# Antibody substitutions against a bacterial dCTP deaminase

The target is a bacterial dUMP-forming dCTP deaminase.

Target sequence: MILSDRDILARIKNRSLKIEPFDVRMLQPSTIDFHLDSKISVFDNWQTGMIDLAKKQDVSRVIDIGKKGSFIIHPGEFILGSTIERLTLPNDLAAKVEGRSSLGRLGLVIHATAGYVDPGFSGNLTLEISNISRLPIKLYAGMRIGQMAFIMMSSPVMNPYGSKKLGSKYQGQTGPTASKIWKDFRK

Starting Fv, with heavy and light chains each numbered sequentially: VH: EVQLVESGGGLVQPGGSLRLSCAASGFSNNNQLTHWVRQAPGKGLEWVASISMLYDFTYYADSVKGRFTISADTSKNTAYLQMNSLRAEDTAVYYCAREPQDDELFYNSYLAYWGQGTLVTVSS VL: DIQMTQSPSSLSASVGDRVTITCRASQDRYSEFAWYQQKPGKAPKLLIYSMDDLGSGVPSRFSGSRSGTDFTLTISSLQPEDFATYYCQQYKRTKARFTFGQGTKVEIK

This is the structural model for those sequences.
């Protein structure tokens, strides 16, 4: 079951769901809005000819566009962003990251594959931002970039994200966090 | 045309109570926060309290927390400020203010619309 | 509460002068600033929002700018109607809270 605005607000008030910072204007009927942090990760290292999944590579760099700054994302460009909000999920809630319809209709995509956040996750969310339109799009630090829904599990998870039994890669992350796929390869 | 009209100001003794009203008209929705801002004679502007009328969610300045209660009646498009345990330092013109229509990107917490103000005098 | 330091507290100027008023915030990411003009007996009027955007009907002689934690209102050529008290406001893109500066009274010399 997806939490309504009533359910989300109740969970925030009783502290079983933590979203920091929180403002009541983030609430929507079945989601909350979240905001784009000023730190952006760009893929502009032209000295790297390909991404080798088995290798730890510095294929991107983080820039801080400042509290009032902006960034122009060009057609076909892919960047990583981060939410300002830190999310902490209990063992009975997952979250689903979604774009905003008004931005999506302009060709701005904020999750490339799956926006699913496991129960027990704690951290800022990394956003996979693409411009699939034919025109440049200007992004602003602090803008309402997306929204998330909360999904109630049928039962609490046995192994929460970040538990010692899981090899969780991104627990406690801050800012746009690069892929750690290379950790899956061993020799 | 958008309008904000405050009422309910007057003379009250220390320790007394007073209820201010802010009637809104011409706004298309209740998504914007409604704010109370006061100005003591010869002094600057001070934020007092805010309310989301949509979710009945409130914010208070530390100087009034526990003494003042902001509330709303959405059927009348009216916000209220219940002021209890009034002190001489609460003497001020009380303004009601509202944010502009939100844009898609940001919460616009600047105050585009102001009422005329209502005077509250707390003295013996 | 976040403290705002607005300076000067008052100034005297002549018509045609360039006037600069500064507001300093103590910290906080994602802060925005607004400026208000208030004449005696009147409610404040919005001049500048989002640091440097002009309010409706505000003349282009008013401008806003930022340098680090200092936020500046500039009146490029002071007019007779500009003698008033000016307030800055810090607000957040992401929160409902805000704070006013102490005010700057601009008087005719």
């Amino acid at each position: 079951m997806i939490l309504s605005d009533r359910d989300i607000l109740a969970r925030i008030k009783n502290r079983s769901l933590k979203i920091e910072p929180f403002d009541v204007r983030m609430l929507q009927p079945s989601t909350i809005d979240f905001h784009l942090d000023s730190k952006i990760s760009v893929f502009d290292n032209w000295q790297t000819g390909m991404i080798d999944l088995a290798k730890k590579q510095d294929v991107s760099r983080v820039i801080d566009i400042g509290k009032k700054g902006s960034f122009i994302i060009h057609p076909g460009e892919f960047i990583l962003g981060s939410t300002i909000e830190r999310l902490t999920l209990p063992n009975d809630l997952a979250a689903k990251v979604e774009g905003r319809s008004s931005l999506g209709r302009l060709g701005l995509v904020i999750h490339a594959t799956a926006g699913y956040v496991d129960p027990g996750f704690s951290g800022n969310l990394t956003l996979e931002i693409s411009n699939i339109s034919r025109l440049p799009i200007k992004l602003y630090a602090g803008m309402r970039i997306g929204q998330m829904a909360f999904i109630m599990m049928s039962s609490p998870v046995m192994n929460p994200y970040g538990s010692k039994k899981l090899g969780s890669k991104y627990q406690g992350q801050t800012g746009p966090t690069a892929s750690k796929i290379w950790k899956d390869f061993r020799k | 045309e958008v309008q904000l009209v405050e009422s309910g100001g007057g003379l009250v003794q220390p320790g007394g109570s007073l209820r201010l009203s802010c009637a809104a008209s011409g706004f298309s929705n209740n998504n914007q926060l409604t704010h109370w801002v006061r100005q003591a004679p010869g002094k600057g502007l001070e934020w007092v309290a805010s309310i989301s009328m949509l979710y009945d969610f409130t914010y208070y300045a530390d100087s009034v927390k526990g003494r003042f209660t902001i509330s709303a009646d959405t059927s009348k498009n009216t916000a209220y400020l219940q002021m209890n345990s009034l002190r001489a330092e609460d003497t001020a013109v009380y303004y009601c203010a509202r944010e502009p229509q939100d844009d898609e990107l940001f919460y616009n917490s600047y105050l585009a619309y102001w009422g005329q103000g209502t005077l509250v005098t707390v003295s013996s | 509460d976040i403290q705002m330091t607005q300076s000067p507290s008052s100034l005297s100027a002549s018509v045609g002068d360039r006037v600069t008023i500064t507001c300093r915030a103590s910290q906080d990411r994602y802060s925005e600033f607004a400026w208000y003009q208030q004449k005696p007996g009147k409610a404040p009027k919005l001049l500048i929002y989002s640091m440097d955007d002009l309010g409706s009907g505000v003349p282009s002689r008013f401008s806003g700018s930022r340098s680090g934690t200092d936020f500046t209102l500039t009146i490029s050529s002071l007019q007779p109607e500009d003698f008033a008290t000016y307030y800055c406001q810090q607000y957040k893109r992401t929160k409902a809270r805000f704070t006013f500066g102490q005010g700057t009274k601009v008087e005719i010399k």

All structures and binding outcomes here are computed, and none has been checked by experiment.

## Design 1: heavy Ser52Trp/Tyr55Phe

In CDR-H2, heavy Ser52 touches target Val24, while heavy Tyr55 hydrogen-bonds to target Asp5 and rests against Val24 and Leu27. Carrying Ser52Trp/Tyr55Phe, the predicted complex appears far less stable than the parent, here the starting Fv.

The variant has no reliable placement on the target. Tryptophan may be too bulky for the serine's space, and phenylalanine lacks the hydroxyl for Asp5, but the two effects cannot be separated. The parent stays.

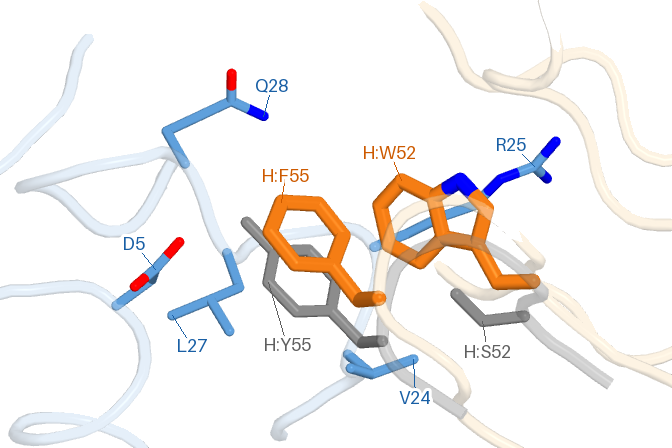
Heavy Ser52Trp/Tyr55Phe near target Asp5, Val24, Arg25 and Leu27, with old side chains gray, new ones orange and target residues blue. Dashes in these pictures mark polar contacts in a single prediction; the discussion ignores those that don't recur across predictions.

## Design 2: heavy Phe106Pro

Heavy Phe106 in CDR-H3 lies against target Tyr140, Gly142 and Met143. Phe106Pro leaves the predicted hold on the target about as it was.

The pose shifts, and Pro106 meets target His35. Heavy Asn31 reaches target Arg25 and heavy Tyr107 gains a hydrogen bond to target Glu85, while heavy Tyr59 and Glu104 lose hydrogen bonds. These changes may offset one another. The substitution is not kept.

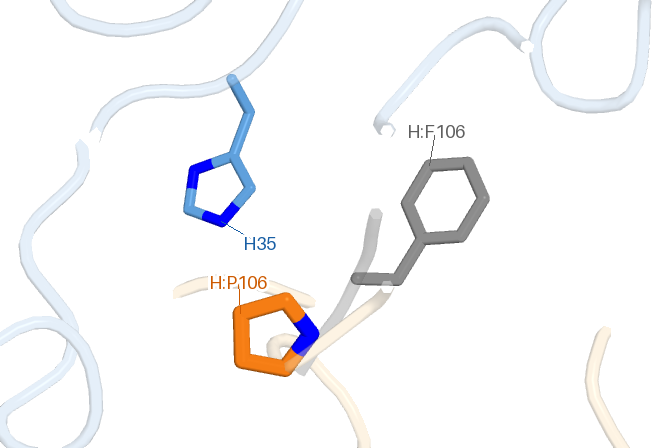
Heavy Phe106Pro and target His35, with the old binder overlaid on the new pose.

## Design 3: heavy Tyr107Pro

Heavy Tyr107 in CDR-H3 hydrogen-bonds to the backbone of target Arg25 and Met26 and also touches His35 and Arg144. Relative to the parent, Tyr107Pro is predicted to bind better.

Pro107 sits against target Asp23, Arg25 and Met26. The backbone of heavy Asn108 now hydrogen-bonds to target Arg25, and heavy Glu99 makes added contact with that arginine. The compact, rigid proline may shape the loop around Arg25 well enough to outweigh the hydrogen bonds lost here and at heavy Tyr55, Tyr59 and Glu104. This design becomes the parent.

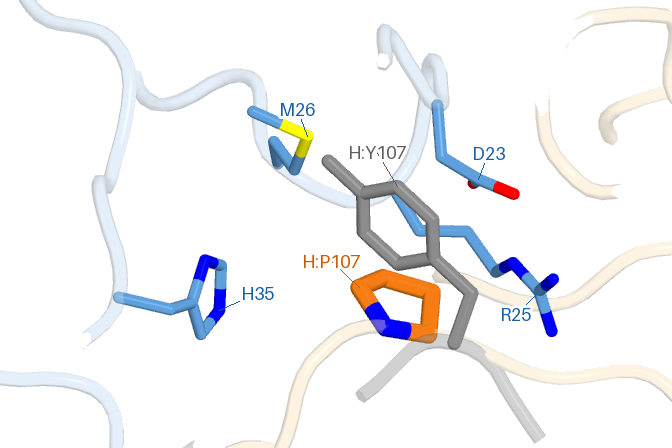
Heavy Tyr107Pro beside target Asp23, Arg25, Met26 and His35, with the old binder overlaid on the new pose.

## Design 4: heavy Glu99Gly

Heavy Glu99, at the base of CDR-H3, lies against target Arg25 and forms a salt bridge with it. With Glu99Gly, the modelled complex appears far less stable than the parent.

No dependable binding geometry emerges. Glycine removes the arginine's charge partner and may also loosen the loop, which suggests that Glu99 anchors the interface. The glutamate stays.

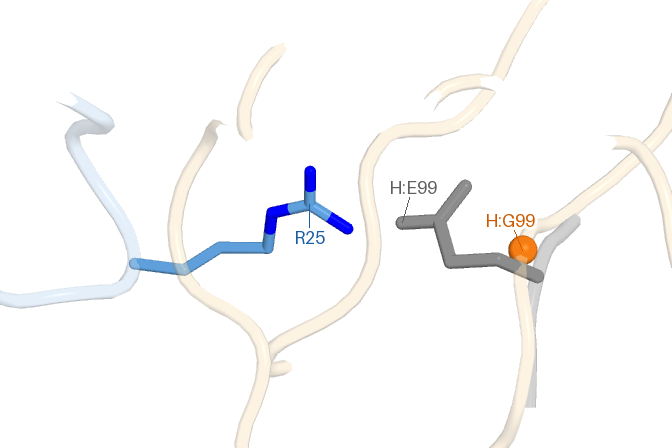
Heavy Glu99Gly and target Arg25, with the variant overlaid on the parent's pose.

## Design 5: light Arg93Tyr/Thr94Gln

In the parent's CDR-L3, light Arg93 only grazes target Phe22, and light Thr94 touches target Pro21. Arg93Tyr/Thr94Gln tightens the predicted hold on the target.

Tyr93 lies against target Pro21 and Asp23, and Gln94 hydrogen-bonds to the backbone of target Ile19. Light Tyr30 and Asp53 gain contact with target Glu20 and Lys68, respectively, although light Arg29 loses a salt bridge and heavy Ser109 a hydrogen bond. An aromatic face against proline and an amide reaching exposed backbone both plausibly suit this stretch, though this design cannot divide the credit. Both substitutions pass into the new parent.

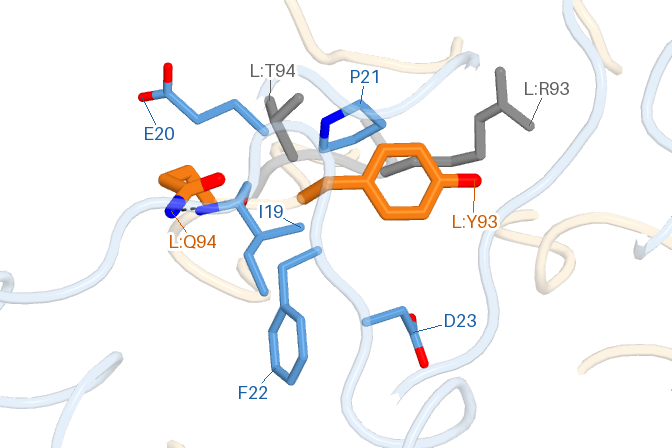
Light Arg93Tyr/Thr94Gln along target Ile19 to Asp23.

## Design 6: light Tyr30Asp

Light Tyr30 in CDR-L1 covers target Glu20 and Pro21. Relative to the parent, Tyr30Asp is expected to bind worse.

Asp30 gives up the ring contacts and places a negative charge near target Glu20. Lost packing and repulsion probably both contribute. The tyrosine is retained.

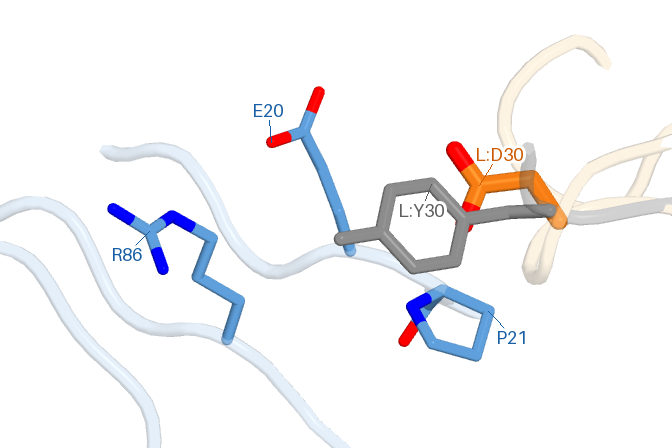
Light Tyr30Asp near target Glu20, Pro21 and Arg86.

## Design 7: heavy Gln101Tyr/Leu105Phe

In CDR-H3, heavy Gln101 has no lasting target contact, and heavy Leu105 touches only target Gly142. Carrying Gln101Tyr/Leu105Phe, the predicted complex appears more stable than the parent.

Tyr101 lies along target Arg25 and hydrogen-bonds to its backbone, while Phe105 spreads over target Tyr140, Gly142 and Met143. Aromatic rings pair well with arginine and with nonpolar surfaces, so either could supply the gain. The pair is carried forward in the new parent.

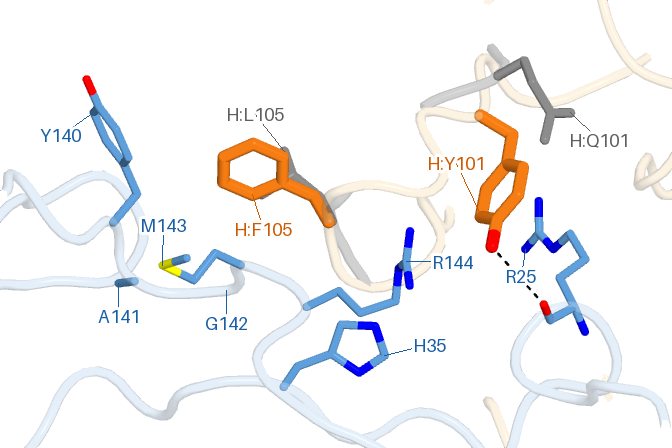
Heavy Gln101Tyr/Leu105Phe with target Arg25, His35 and Tyr140 to Arg144.

## Design 8: heavy Asn108Asp / light Tyr30Phe

Heavy Asn108 in CDR-H3 hydrogen-bonds to target Arg25 through its own backbone, and light Tyr30 covers target Glu20 and Pro21. Together, the substitutions leave the computed grip about where the parent has it.

Both sets of contacts survive, while heavy Phe57 trades target Val24 for Lys13. The backbone at heavy 108 and the ring at light 30 seem to be what matters, and both are preserved. Neither substitution is adopted.

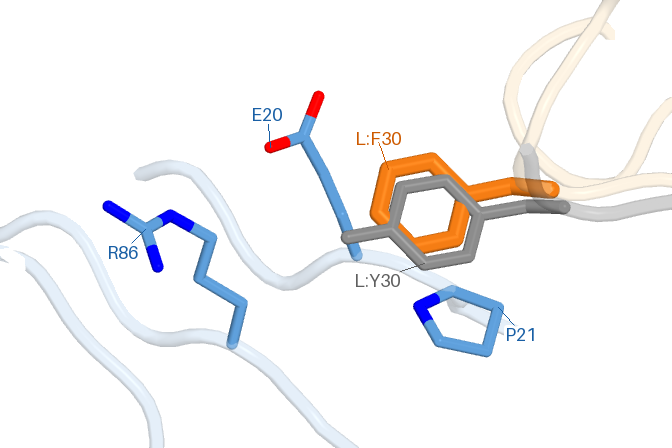
Light Tyr30Phe near target Glu20, Pro21 and Arg86.

## Design 9: heavy Tyr101Phe

Heavy Tyr101 lies along target Arg25 and hydrogen-bonds to its backbone. Relative to the parent, Tyr101Phe is predicted to bind about the same.

Phe101 loses the hydrogen bond but stays against the arginine. Whatever this position contributes therefore probably comes from the ring. The parent is unchanged.

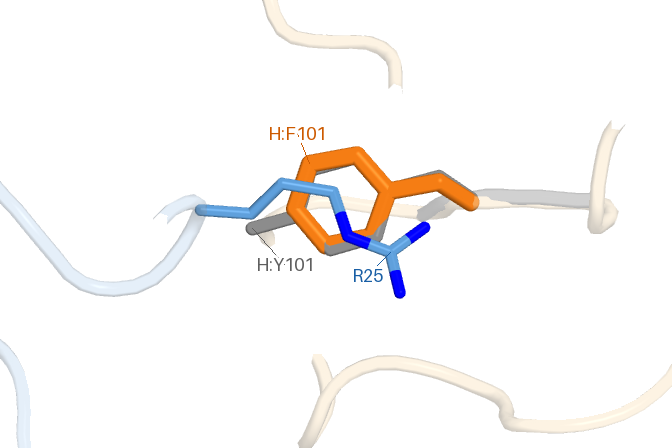
Heavy Tyr101Phe beside target Arg25.

## Design 10: light Gln94Asn

In the current parent, light Gln94 touches target Glu20 and hydrogen-bonds to the backbone of Ile19 and Phe22. With Gln94Asn, the modelled complex appears about as stable as the parent.

The shorter Asn94 keeps the contact with target Glu20 but loses the hydrogen bonds. They may add little, since water can satisfy exposed backbone too. Gln94 stays.

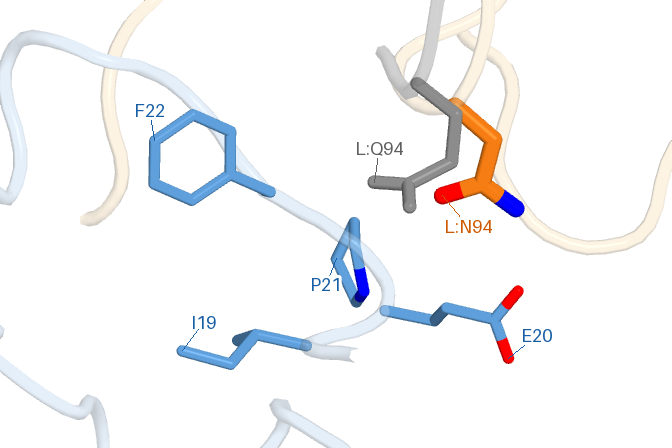
Light Gln94Asn along target Ile19 to Phe22.

## Design 11: heavy Phe106Leu

Heavy Phe106 now sits among target Pro21, His35 and Ile84, with a backbone-to-backbone hydrogen bond to Gly142. Phe106Leu loosens the predicted hold on the target.

Leu106 keeps target His35 and Ile84 but loses Pro21 and the Gly142 bond, and a new hydrogen bond from light Tyr91 to target Asp23 does not make up the difference. Leucine probably fills this site less completely. Proline was tolerated here in an earlier parent with a shifted pose, so the preference for phenylalanine may depend on the present arrangement. Phe106 is retained.

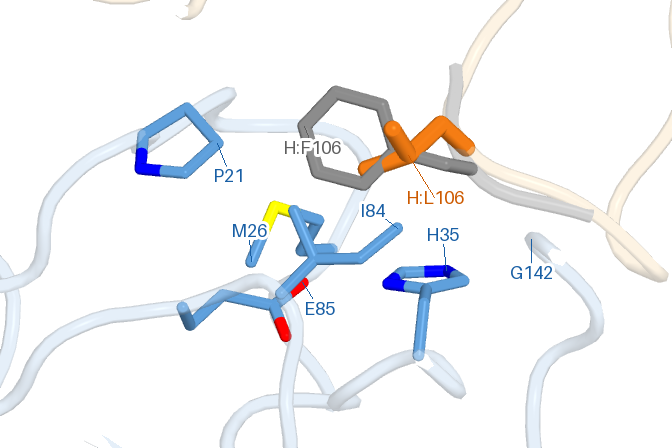
Heavy Phe106Leu among target Pro21, His35, Ile84 and Gly142.

## Design 12: light Tyr93Asn

Light Tyr93 rests against target Pro21. Relative to the parent, Tyr93Asn is expected to bind worse.

Asn93 makes no persistent target contact, and light Gln94 loses its hydrogen bond to target Phe22. The tyrosine ring seems to cover the proline in a way that neither asparagine nor the original arginine manages. Tyr93 stays.

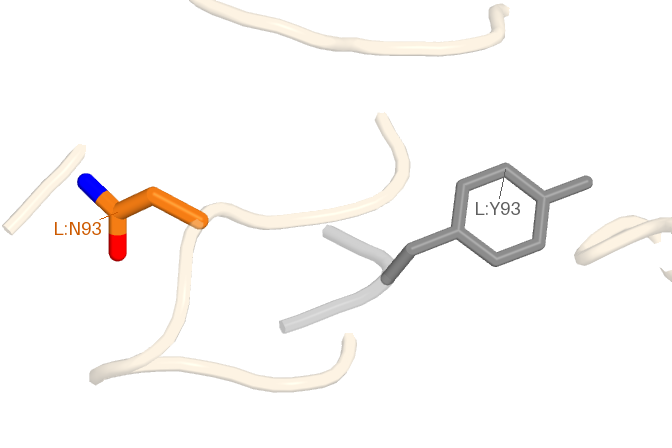
Light Tyr93Asn, with the old binder overlaid on the new pose and no target residues drawn.

## Design 13: heavy Tyr55Ser / light Tyr30Gln

Heavy Tyr55 spans target Asp5, Leu9, Val24 and Leu27, and light Tyr30 covers target Glu20 and Pro21. Carrying both substitutions, the predicted complex appears less stable than the parent.

Ser55 falls out of contact, whereas Gln30 still touches target Glu20 and Pro21. The contacts of CDR-L3 also rearrange, with gains and losses. Uncovering the largely nonpolar patch at heavy 55 could explain the decline, as could removing the ring at light 30. Neither substitution is kept.

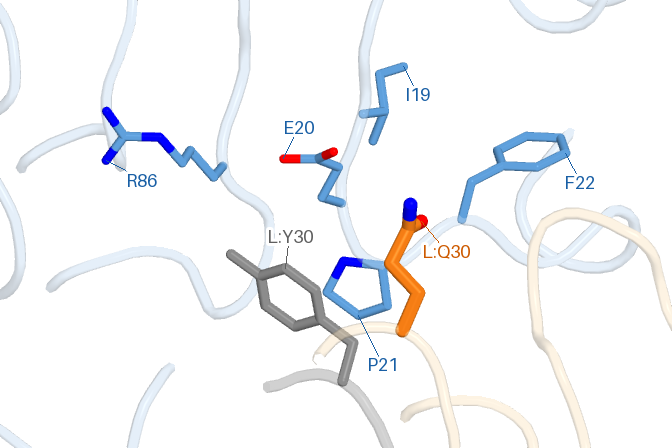
Light Tyr30Gln near target Ile19 to Phe22 and Arg86.

## Design 14: heavy Tyr55Val/Glu104Asp

Heavy Tyr55 spans the same patch. Heavy Glu104 in CDR-H3 forms salt bridges with target Arg100 and Arg144, and its backbone hydrogen-bonds to that of Arg144. Tyr55Val/Glu104Asp leaves the computed hold roughly unchanged.

Val55 just brushes target Val24 and Leu27. Asp104 keeps its interactions with target Arg144 but loses Arg100, and light Tyr93 gains contact with target Asp23. The contacts do not fully explain why these losses cost so little, but neither the ring at heavy 55 nor the bridge to Arg100 seems essential. The parent stays.

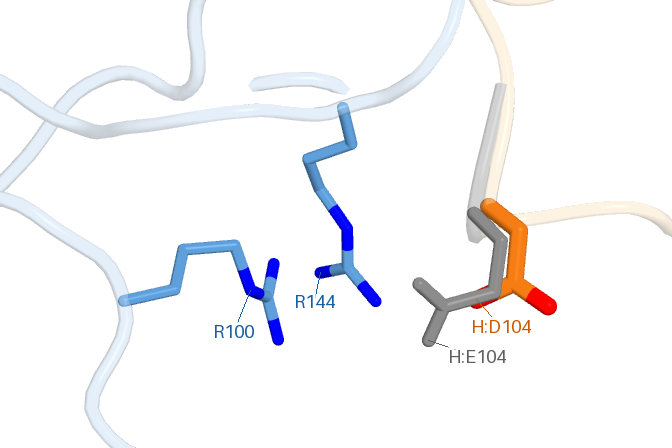
Heavy Glu104Asp with target Arg100 and Arg144.

## Design 15: heavy Pro107Glu/Asn108Tyr

Heavy Pro107 sits against target Asp23, Arg25 and Met26, and the backbone of heavy Asn108 hydrogen-bonds to Arg25. Relative to the parent, Pro107Glu/Asn108Tyr is predicted to bind far worse.

Neither new residue keeps a stable target contact, and light Tyr30 loses target Pro21. Glutamate removes the proline's constraint and could be repelled by target Asp23, while tyrosine may crowd the loop. Either could disrupt the fit around Arg25, and the pair is discarded.

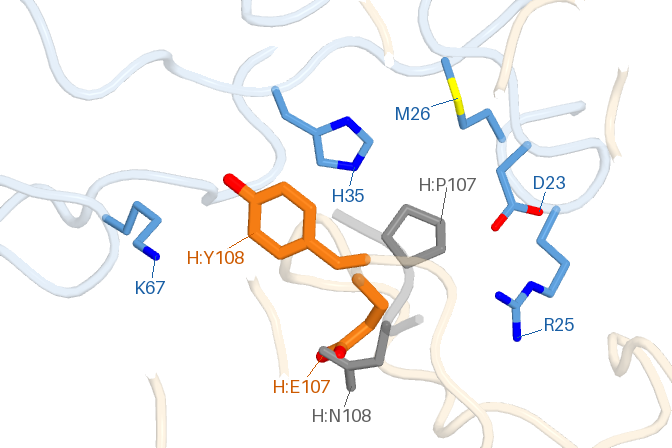
Heavy Pro107Glu/Asn108Tyr near target Asp23, Arg25, Met26 and His35.

## The final design

The best overall is design 7, which carries heavy Gln101Tyr/Leu105Phe/Tyr107Pro and light Arg93Tyr/Thr94Gln. It is predicted to bind far better than the starting Fv, with a confidently modelled interface.

Final sequence: VH: EVQLVESGGGLVQPGGSLRLSCAASGFSNNNQLTHWVRQAPGKGLEWVASISMLYDFTYYADSVKGRFTISADTSKNTAYLQMNSLRAEDTAVYYCAREPYDDEFFPNSYLAYWGQGTLVTVSS VL: DIQMTQSPSSLSASVGDRVTITCRASQDRYSEFAWYQQKPGKAPKLLIYSMDDLGSGVPSRFSGSRSGTDFTLTISSLQPEDFATYYCQQYKYQKARFTFGQGTKVEIK

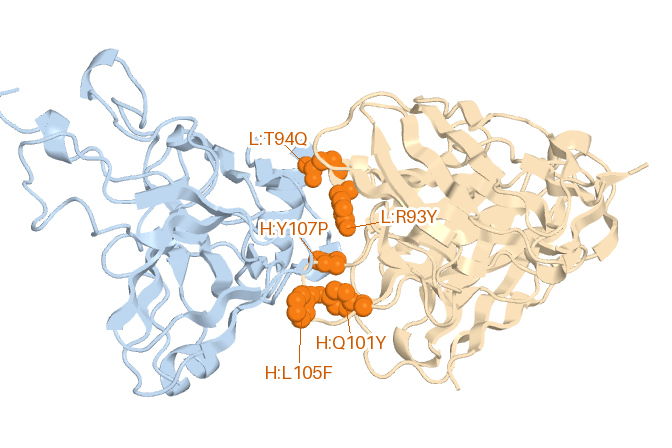
The final complex, with the target pale blue, the binder pale orange and the side chains that differ from the start shown as orange spheres.

## What the predictions favor against this target

The predictions favor a binder that closely surrounds target Arg25, with an acidic partner at heavy 99, a compact proline at heavy 107 and a backbone hydrogen bond from heavy 108. Tyrosine and phenylalanine do equally well beside this arginine at heavy 101.

Around target Pro21, they favor aromatic rings: tyrosine or phenylalanine at light 30, tyrosine at light 93 and, in the final pose, phenylalanine at heavy 106. Heavy Phe105 covers target Tyr140 to Met143, though its benefit is seen only together with Tyr101.

Other positions look more forgiving. Light 94 accepts either amide side chain. Heavy 104 accepts either acid facing target Arg144, and heavy 55 accepts valine near target Val24 and Leu27, although these two were tested together.

The predictions argue against removing heavy Glu99, placing a negative charge beside target Glu20, or swapping the rings around target Pro21 for smaller side chains. They also disfavor heavy Ser52Trp/Tyr55Phe and Pro107Glu/Asn108Tyr, each of which puts a bulky ring in place of a small residue as part of a double substitution.